# Interface edits in an antibody Fv directed at repressor protein C2

The target is repressor protein C2, modelled as the following chain, which may represent a single domain: MKAKEFANKFGVSVEEMCRITELSRQGLNDIVSGKSPKPSKAKRIALHNLRDYAAICRAQDIKKANEDYENRMKMAEIFYVN

Its site is largely helical, with hydrophobic side chains interspersed among charged and polar ones. The starting binder is an antibody Fv: VH: QVQLQQSRAELARPGASVKMSCKASGYTSTGSDIQWVKQRPGQALEWIGYISKELEADKNNQKFKDKATLTADKSSSTAYMQLSSLTSDDSAVYYCARYEELNTYWGQGTTLTVSS VL: DIVLTQSPAILSVTPGDSVSLSCRASQSIDFSFHWYQQRSHESPRLLITYQGSRQSGIPSRFSGNGSGTDFTLNINSVETEDFGMYFCQQNFLGKSTFGGGTKLEIK

The two are predicted to dock like this:
Amino acid sequence: MKAKEFANKFGVSVEEMCRITELSRQGLNDIVSGKSPKPSKAKRIALHNLRDYAAICRAQDIKKANEDYENRMKMAEIFYVN
Amino acid sequence: QVQLQQSRAELARPGASVKMSCKASGYTSTGSDIQWVKQRPGQALEWIGYISKELEADKNNQKFKDKATLTADKSSSTAYMQLSSLTSDDSAVYYCARYEELNTYWGQGTTLTVSS
Amino acid sequence: DIVLTQSPAILSVTPGDSVSLSCRASQSIDFSFHWYQQRSHESPRLLITYQGSRQSGIPSRFSGNGSGTDFTLNINSVETEDFGMYFCQQNFLGKSTFGGGTKLEIK
Repeated sequence: MKAKEFANKFGVSVEEMCRITELSRQGLNDIVSGKSPKPSKAKRIALHNLRDYAAICRAQDIKKANEDYENRMKMAEIFYVN
Repeated sequence: QVQLQQSRAELARPGASVKMSCKASGYTSTGSDIQWVKQRPGQALEWIGYISKELEADKNNQKFKDKATLTADKSSSTAYMQLSSLTSDDSAVYYCARYEELNTYWGQGTTLTVSS
Repeated sequence: DIVLTQSPAILSVTPGDSVSLSCRASQSIDFSFHWYQQRSHESPRLLITYQGSRQSGIPSRFSGNGSGTDFTLNINSVETEDFGMYFCQQNFLGKSTFGGGTKLEIK
């Protein structure tokens, strides 16, 4: 698996993935392709950051879904007046 | 509810080191970072760094790279910050904090006074 | 690094006034953004997260809005207990940045 493919499956651009993981494109590519199998502080930081990013995304998605729901509920109230 | 209990005030001499603690209690989500923050009197909050013992990850603000060392003890739910080569600029209140998804929890602060 | 610039540094008001505190970021933020109140000799108190989600127990006179680089904390009808320091914060991937603060003081 290449870095670009990994990033796309994660839902971000490869540039964004490098920013999130704090890795160079080459460093990310080595890890996702299995060419860097040993534990490292860089991998642990990348794992921390990816987990945190996923949690941020989930929180934003929940907020948007709740806003969309409330908006639809308000729109539907026009039918209550009658 | 999370509570963060910090160690008591410290008085130190220039050039010394001090190690302060932050003990988490109450039910918390596991894997949360412990954050460390500095505030000099009348000044803004400054981020020092974080430590995640579960993930064995930590990072310091570049400003504090050679000043602060963050460690943690999983068995006691205690995080530590050691400040080295103390100067008067290190006199401040130091907070620990835990940023969770929907809330943040803060310790009461540890005051460090560095004087000759 | 993202720099957060708060303005004004000092905001003098009479109780009952409505005010807006500004926080501007050096780069666009679409991640965790928080507003804190800090009274003298106390730890920061979280008011608002996620660009407008008010915390439980925070009076409804506090609200937040904004996106991108411009964020605002609104306080409708300031009460005497509202005087103190207000800080903005962004958190991204465990790293934090704080604004310089706005002191809300009685005129």

Residues are numbered sequentially along each chain, not by an antibody scheme. Binder residues are labelled VH or VL, and unlabelled residues belong to the target. All structures and binding effects described here are computed, and none is measured. Each design is built from, and compared with, the best so far, termed the incumbent.

## VH L55M, VH E56K and VH D58L

These edits fall in CDR-H2. VH L55 rests against L47, H48 and R51, while VH E56 and VH D58 form salt bridges with R44 and K41, respectively.

Against the target, the variant is predicted to perform far worse than the starting Fv, which is retained. It cannot be placed reliably. Removing two acids and adding a lysine opposite basic residues is a plausible cause, although the edits are not separated.

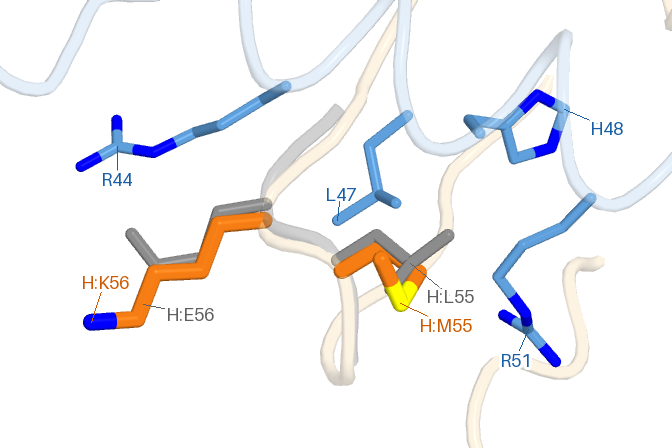
VH L55M and VH E56K near R44, L47, H48 and R51, with old side chains gray, new ones orange and target residues blue. Dashes in these pictures mark polar contacts in a single prediction; only those that persist from model to model count as bonds in the text.

## VH E56D and VH E101H

VH E56, the partner of R44, is shortened by one methylene. In CDR-H3, histidine replaces VH E101, which pairs with R58 and touches A59.

The variant probably binds more strongly, according to the prediction, and both edits are carried forward. VH D56 keeps the salt bridge in this model and adds a backbone hydrogen bond with R44. VH H101 hydrogen-bonds to target D52 and lies against A55 and I56. VH L102 gains A59, while VL Y50 loses a backbone hydrogen bond with K63. Histidine may suit the neighbourhood of target D52 better than an acid does, but either edit could account for the gain.

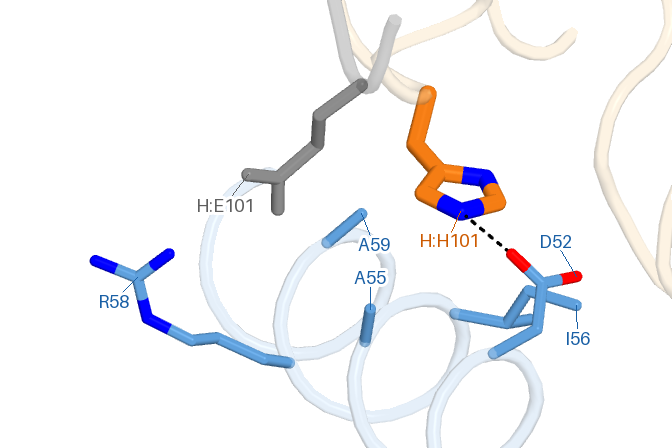
VH E101H with target D52, A55, I56, R58 and A59.

## VH S52D, VL G52F and VL F92Y

VH S52 grazes H48, and VL G52 in CDR-L2 has no persistent partner. VL F92 in CDR-L3 contacts R19, Y53 and I56.

For this variant, the modelled interface binds better, and it becomes the incumbent. VH D52 sits against H48, VL Y92 retains only I56, and VL F52 makes no lasting contact. VH L55 gains a backbone hydrogen bond with R44, and VH A57 meets I45. A closer fit of CDR-H2 may contribute, though no single edit can be credited.

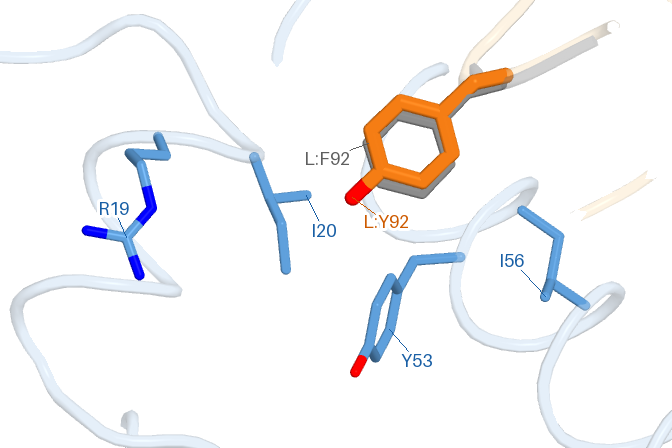
VL F92Y with R19, I20, Y53 and I56.

## VH Y50T, VH D52T and VL L93Y

VH Y50 and VH D52 both contact H48, the tyrosine also by a hydrogen bond. VL L93 nestles among I20, N49 and Y53 and makes a backbone hydrogen bond with target D52.

The binder carrying these edits is predicted to underperform the incumbent by a wide margin. No dependable binding arrangement emerges. The threonines may support H48 poorly, and tyrosine may crowd the space that leucine fills.

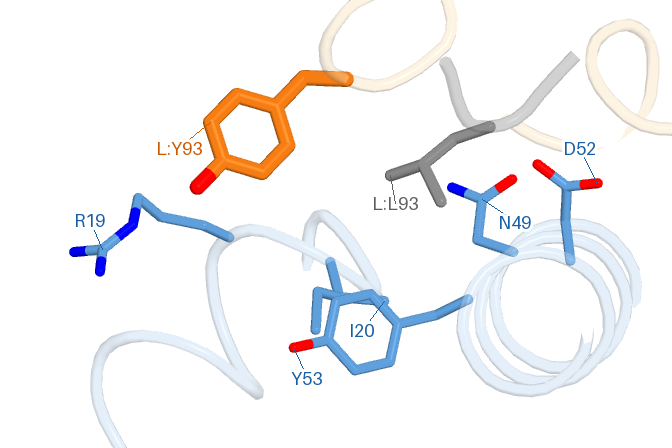
VL L93Y, laid onto the earlier design's pose, with target R19, I20, N49, D52 and Y53.

## VL K95T and VL S96Y

In CDR-L3, VL K95 forms a salt bridge with E22, whereas VL S96 has no regular contact with the target.

The variant performs far worse than the incumbent in the computation. Neither new residue engages the target, and VH H101 loses its hydrogen bond to target D52 and its contact with A55. Loss of the charge pair is a likely factor, although the added tyrosine could also disturb neighbouring loops.

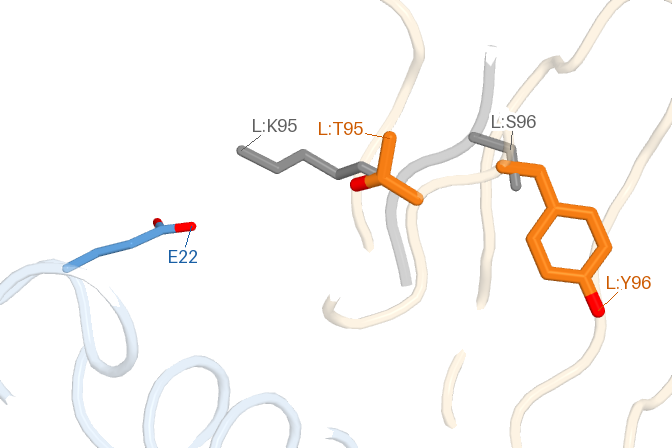
VL K95T and VL S96Y with E22.

## VL F31L and VL S32G

Both edits shrink CDR-L1 residues, neither of which consistently touches the target.

The variant is expected to bind much less strongly. VL L31 now reaches I56 and Q60, VL Y50 gains I56, and VL G32 remains unengaged. These added contacts do not explain the decline, which might instead reflect a less well supported loop.

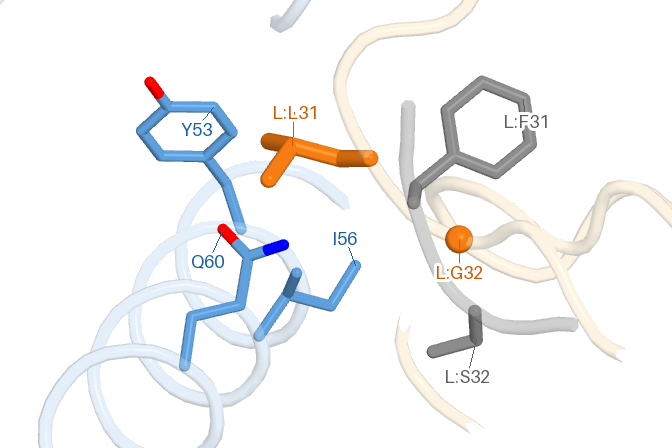
VL F31L and VL S32G with Y53, I56 and Q60.

## VL D30N and VL L93I

VL D30, in marginal contact with Q60, becomes a neutral amide. VL L93, which engages I20, N49, Y53 and target D52, becomes its β-branched isomer.

The predicted interface binds far worse. VL N30 stays marginal. VL I93 keeps I20, N49 and Y53 and adds I56, but lacks the backbone hydrogen bond with target D52. VL F31 gains Y53, while VL Y92 loses I56 and VH D33 loses a hydrogen bond to H48. Branching near the backbone may alter how CDR-L3 sits, although the charge change could also matter.

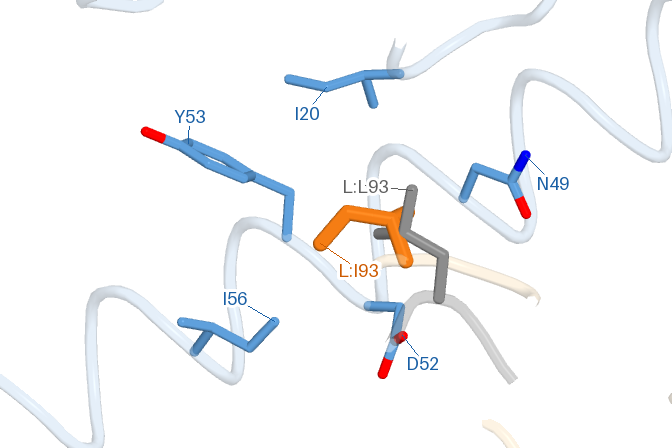
VL L93I with target I20, N49, D52, Y53 and I56.

## VH D52G, VH L55D and VL Y50S

VH D52 contacts H48. VH L55 covers L47, H48 and R51 and has a backbone hydrogen bond with R44. VL Y50 lies against Q60 and hydrogen-bonds to it.

This design falls far short of the incumbent in predicted binding, and its placement is uncertain. All three edits reduce side-chain bulk, and putting a carboxylate beside L47 probably carries a desolvation cost.

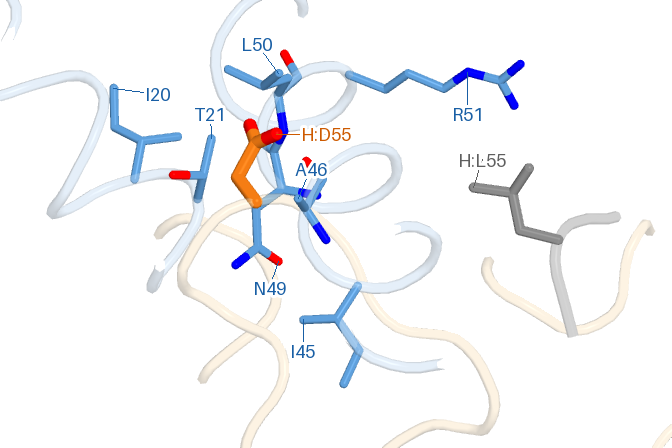
VH L55D, laid onto the earlier design's pose, with I20, T21, I45, A46, N49, L50 and R51.

## VH Y50N, VL D30P and VL L93I

VH Y50 hydrogen-bonds to H48, VL D30 brushes Q60, and VL L93 occupies the patch formed by I20, N49 and Y53.

Against the target, the variant is computed to perform worse than the incumbent. It adopts a different pose, in which VH N50 skims K41 and VL I93 is disengaged. VL P30 contacts R19 and E22, with a backbone hydrogen bond to R19. The rearrangement suggests that the original anchors are weakened, and it prevents a residue-by-residue interpretation.

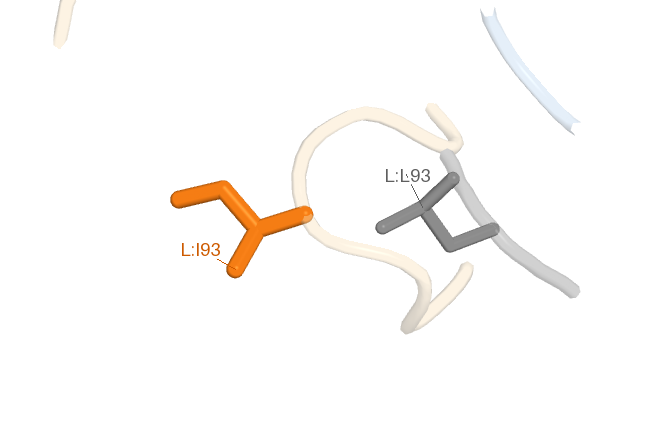
VL L93I, with the old binder laid onto the new pose and no target residue close enough to draw.

## VH D56W and VL Y50N

In the incumbent, VH D56 makes a backbone hydrogen bond with R44, and VL Y50 touches and hydrogen-bonds to Q60.

The variant probably binds far less strongly, as modelled. The pose shifts, leaving VH W56 without a stable partner and VL N50 only just reaching A59. VH L55 loses its bond with R44, and VH A57 loses I45. A bulky indole may unseat CDR-H2, while removal of the tyrosine ring may loosen the VL side.

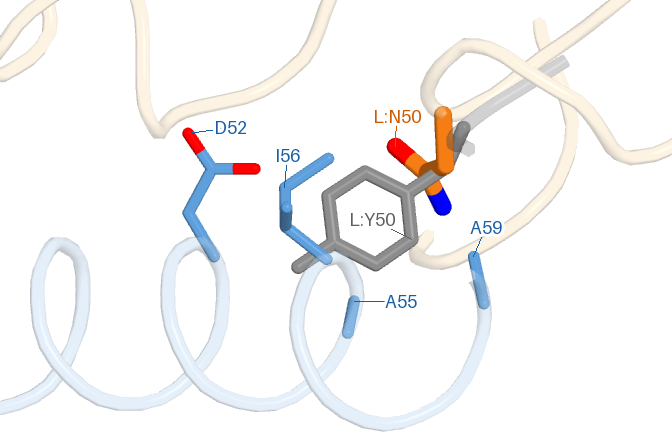
VL Y50N, with the old binder laid onto the new pose, near target D52, A55, I56 and A59.

## VH L55Y and VL L93F

Two leucines become aromatic. VH L55 faces L47, H48 and R51, and VL L93 faces I20, N49 and Y53.

For this variant, the computed interface binds much worse. Both rings keep those neighbours, but the backbone hydrogen bonds with R44 and target D52 disappear. VH H101 loses its bond to target D52, and both it and VL Y92 lose I56. A new salt bridge from VH D52 to R51 and a contact from VL F31 to Y53 do not compensate. The larger rings may hold the surrounding loops away from the target.

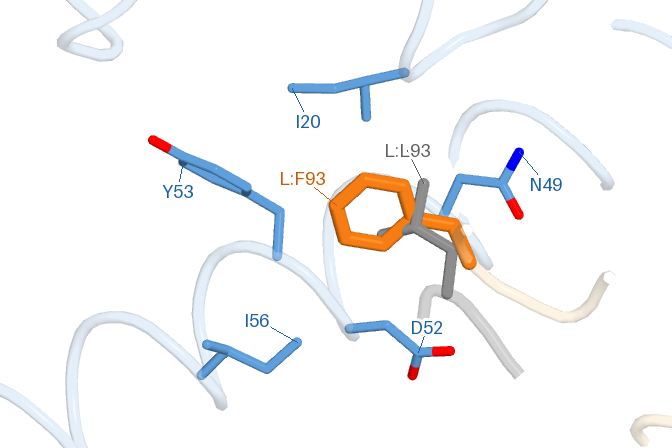
VL L93F with target I20, N49, D52, Y53 and I56.

## VH Y50W and VL S53R

VH Y50 offers H48 both ring contact and a hydrogen bond. VL S53 in CDR-L2 lightly touches K63.

The binder carrying this pair is predicted to underperform the incumbent. VH W50 still lies against H48 but forms no hydrogen bond, VL R53 merely grazes N66, and VH A57 loses I45. An aromatic ring alone may be insufficient at H48, and the arginine appears to offer little in return.

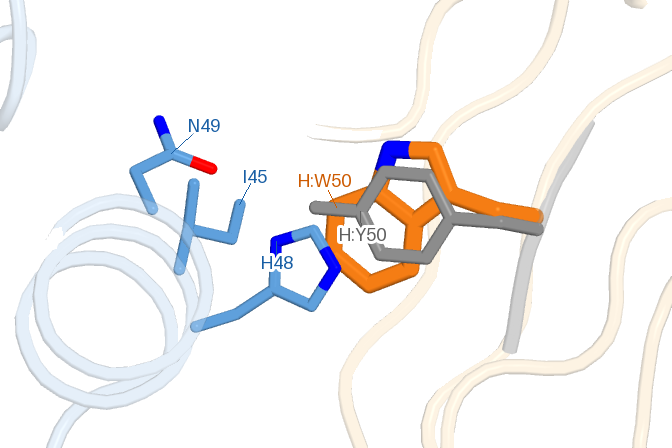
VH Y50W with I45, H48 and N49.

## VH T28N, VH L102T and VL L93R

VH T28 in CDR-H1 has no sustained contact. VH L102 rests on A59 and I62, and VL L93 on I20, N49 and Y53.

The variant's predicted performance is far worse than the incumbent's. In a shifted pose, VL R93 touches I20, pairs with E22 and hydrogen-bonds to the R19 backbone, while VH N28 and VH T102 are unengaged. VH D56 regains its R44 salt bridge and VL F31 meets A59, but VH H101 loses target D52 and I56, and VH D33 loses its bond to H48. The new charge pairs seem a poor exchange for the lost packing and hydrogen bonds.

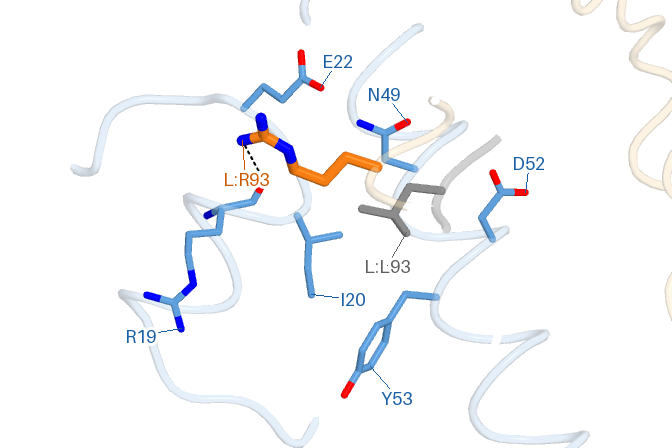
VL L93R with target R19, I20, E22, N49, D52 and Y53.

## VL S53M and VL N91I

VL S53 has only a glancing contact with K63, and VL N91 in CDR-L3 has none that persists.

The variant is expected to bind more strongly and becomes the incumbent. VL M53 lies along I62 and K63, and neighbouring VL F52 now meets N66 and E67. VL I91 stays unengaged, while VH D33 comes close to the like-charged target D52. Flexible, nonpolar methionine plausibly suits I62 and the aliphatic stem of K63, although an indirect contribution from VL N91I cannot be excluded.

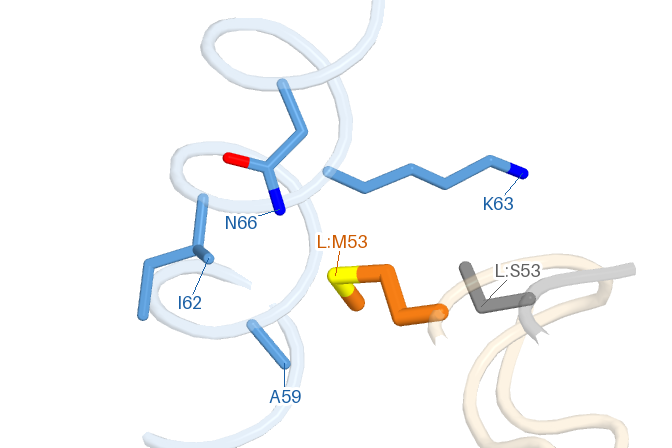
VL S53M with A59, I62, K63 and N66.

## VH D33V and VL L93G

VH D33 touches and hydrogen-bonds to H48 but lies near the acidic target D52. VL L93 still engages I20, N49, Y53 and target D52.

The modelled interface binds far worse, and the incumbent stands. VH V33 touches H48 without a hydrogen bond, and VL G93 only brushes E22. Hydrogen bonds from VH Y50 to H48 and VL Q51 to K63 are lost, as is the contact of VH K59 with I45. VH D52 gains a bond to H48, VH L102 meets R58, and VL S32 meets I56. Any relief of charge repulsion appears to be outweighed by the losses.

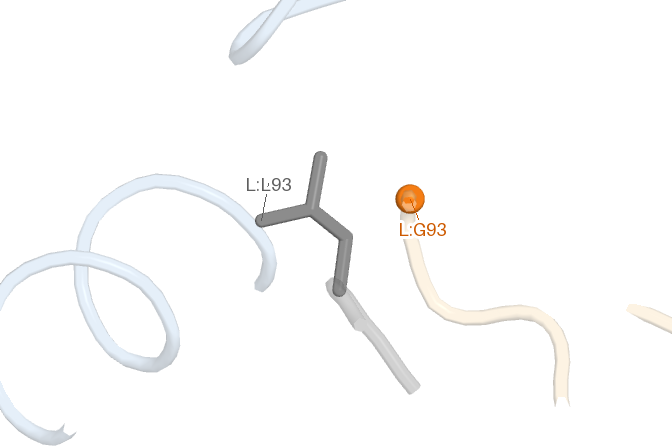
VL L93G, with the old binder laid onto the new pose and no target residue near enough to draw.

## Combined edits: VH S52D, E56D and E101H with VL G52F, S53M, N91I and F92Y

The best design overall carries these seven edits: VH: QVQLQQSRAELARPGASVKMSCKASGYTSTGSDIQWVKQRPGQALEWIGYIDKELDADKNNQKFKDKATLTADKSSSTAYMQLSSLTSDDSAVYYCARYEHLNTYWGQGTTLTVSS VL: DIVLTQSPAILSVTPGDSVSLSCRASQSIDFSFHWYQQRSHESPRLLITYQFMRQSGIPSRFSGNGSGTDFTLNINSVETEDFGMYFCQQIYLGKSTFGGGTKLEIK

It is predicted to bind far better than the starting Fv, with moderate confidence in the modelled interface.

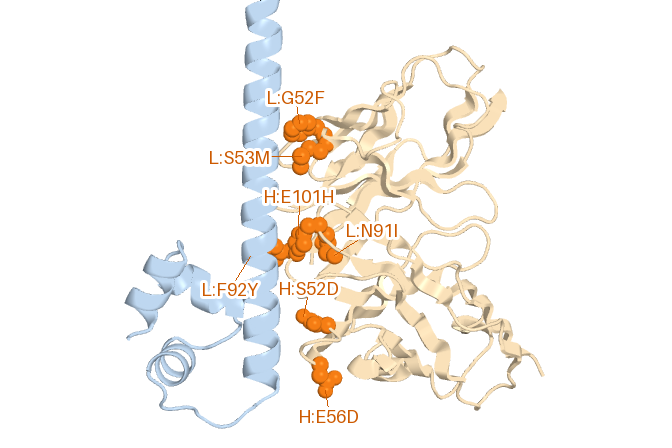
The final complex, with the target pale blue, the binder pale orange and side chains that differ from the start as orange spheres.

Because every design combines edits, preferences at individual positions are inferences. The predictions favor leucine at VL 93, against I20, N49 and Y53, and at VH 55, against L47, H48 and R51, each with its backbone hydrogen bond intact. They favor hydrogen-bonding side chains at the centre, with VH D33 and VH Y50 serving H48, VH D52 alongside, and VH H101 serving target D52. Acids at VH 56 and VH 58 suit the region of R44 and K41, while VH K59 and VL K95 complement E22. Along the stretch from I56 to E67, they favor nonpolar or aromatic groups, supplied by VH L102, VL Y50, VL F52, VL M53 and VL Y92.

The predictions disfavor designs that reshape or charge the two leucines at VL 93 and VH 55, remove hydrogen bonds to H48, or give up the complementary charges. Extra contacts elsewhere do not offset such changes in these models.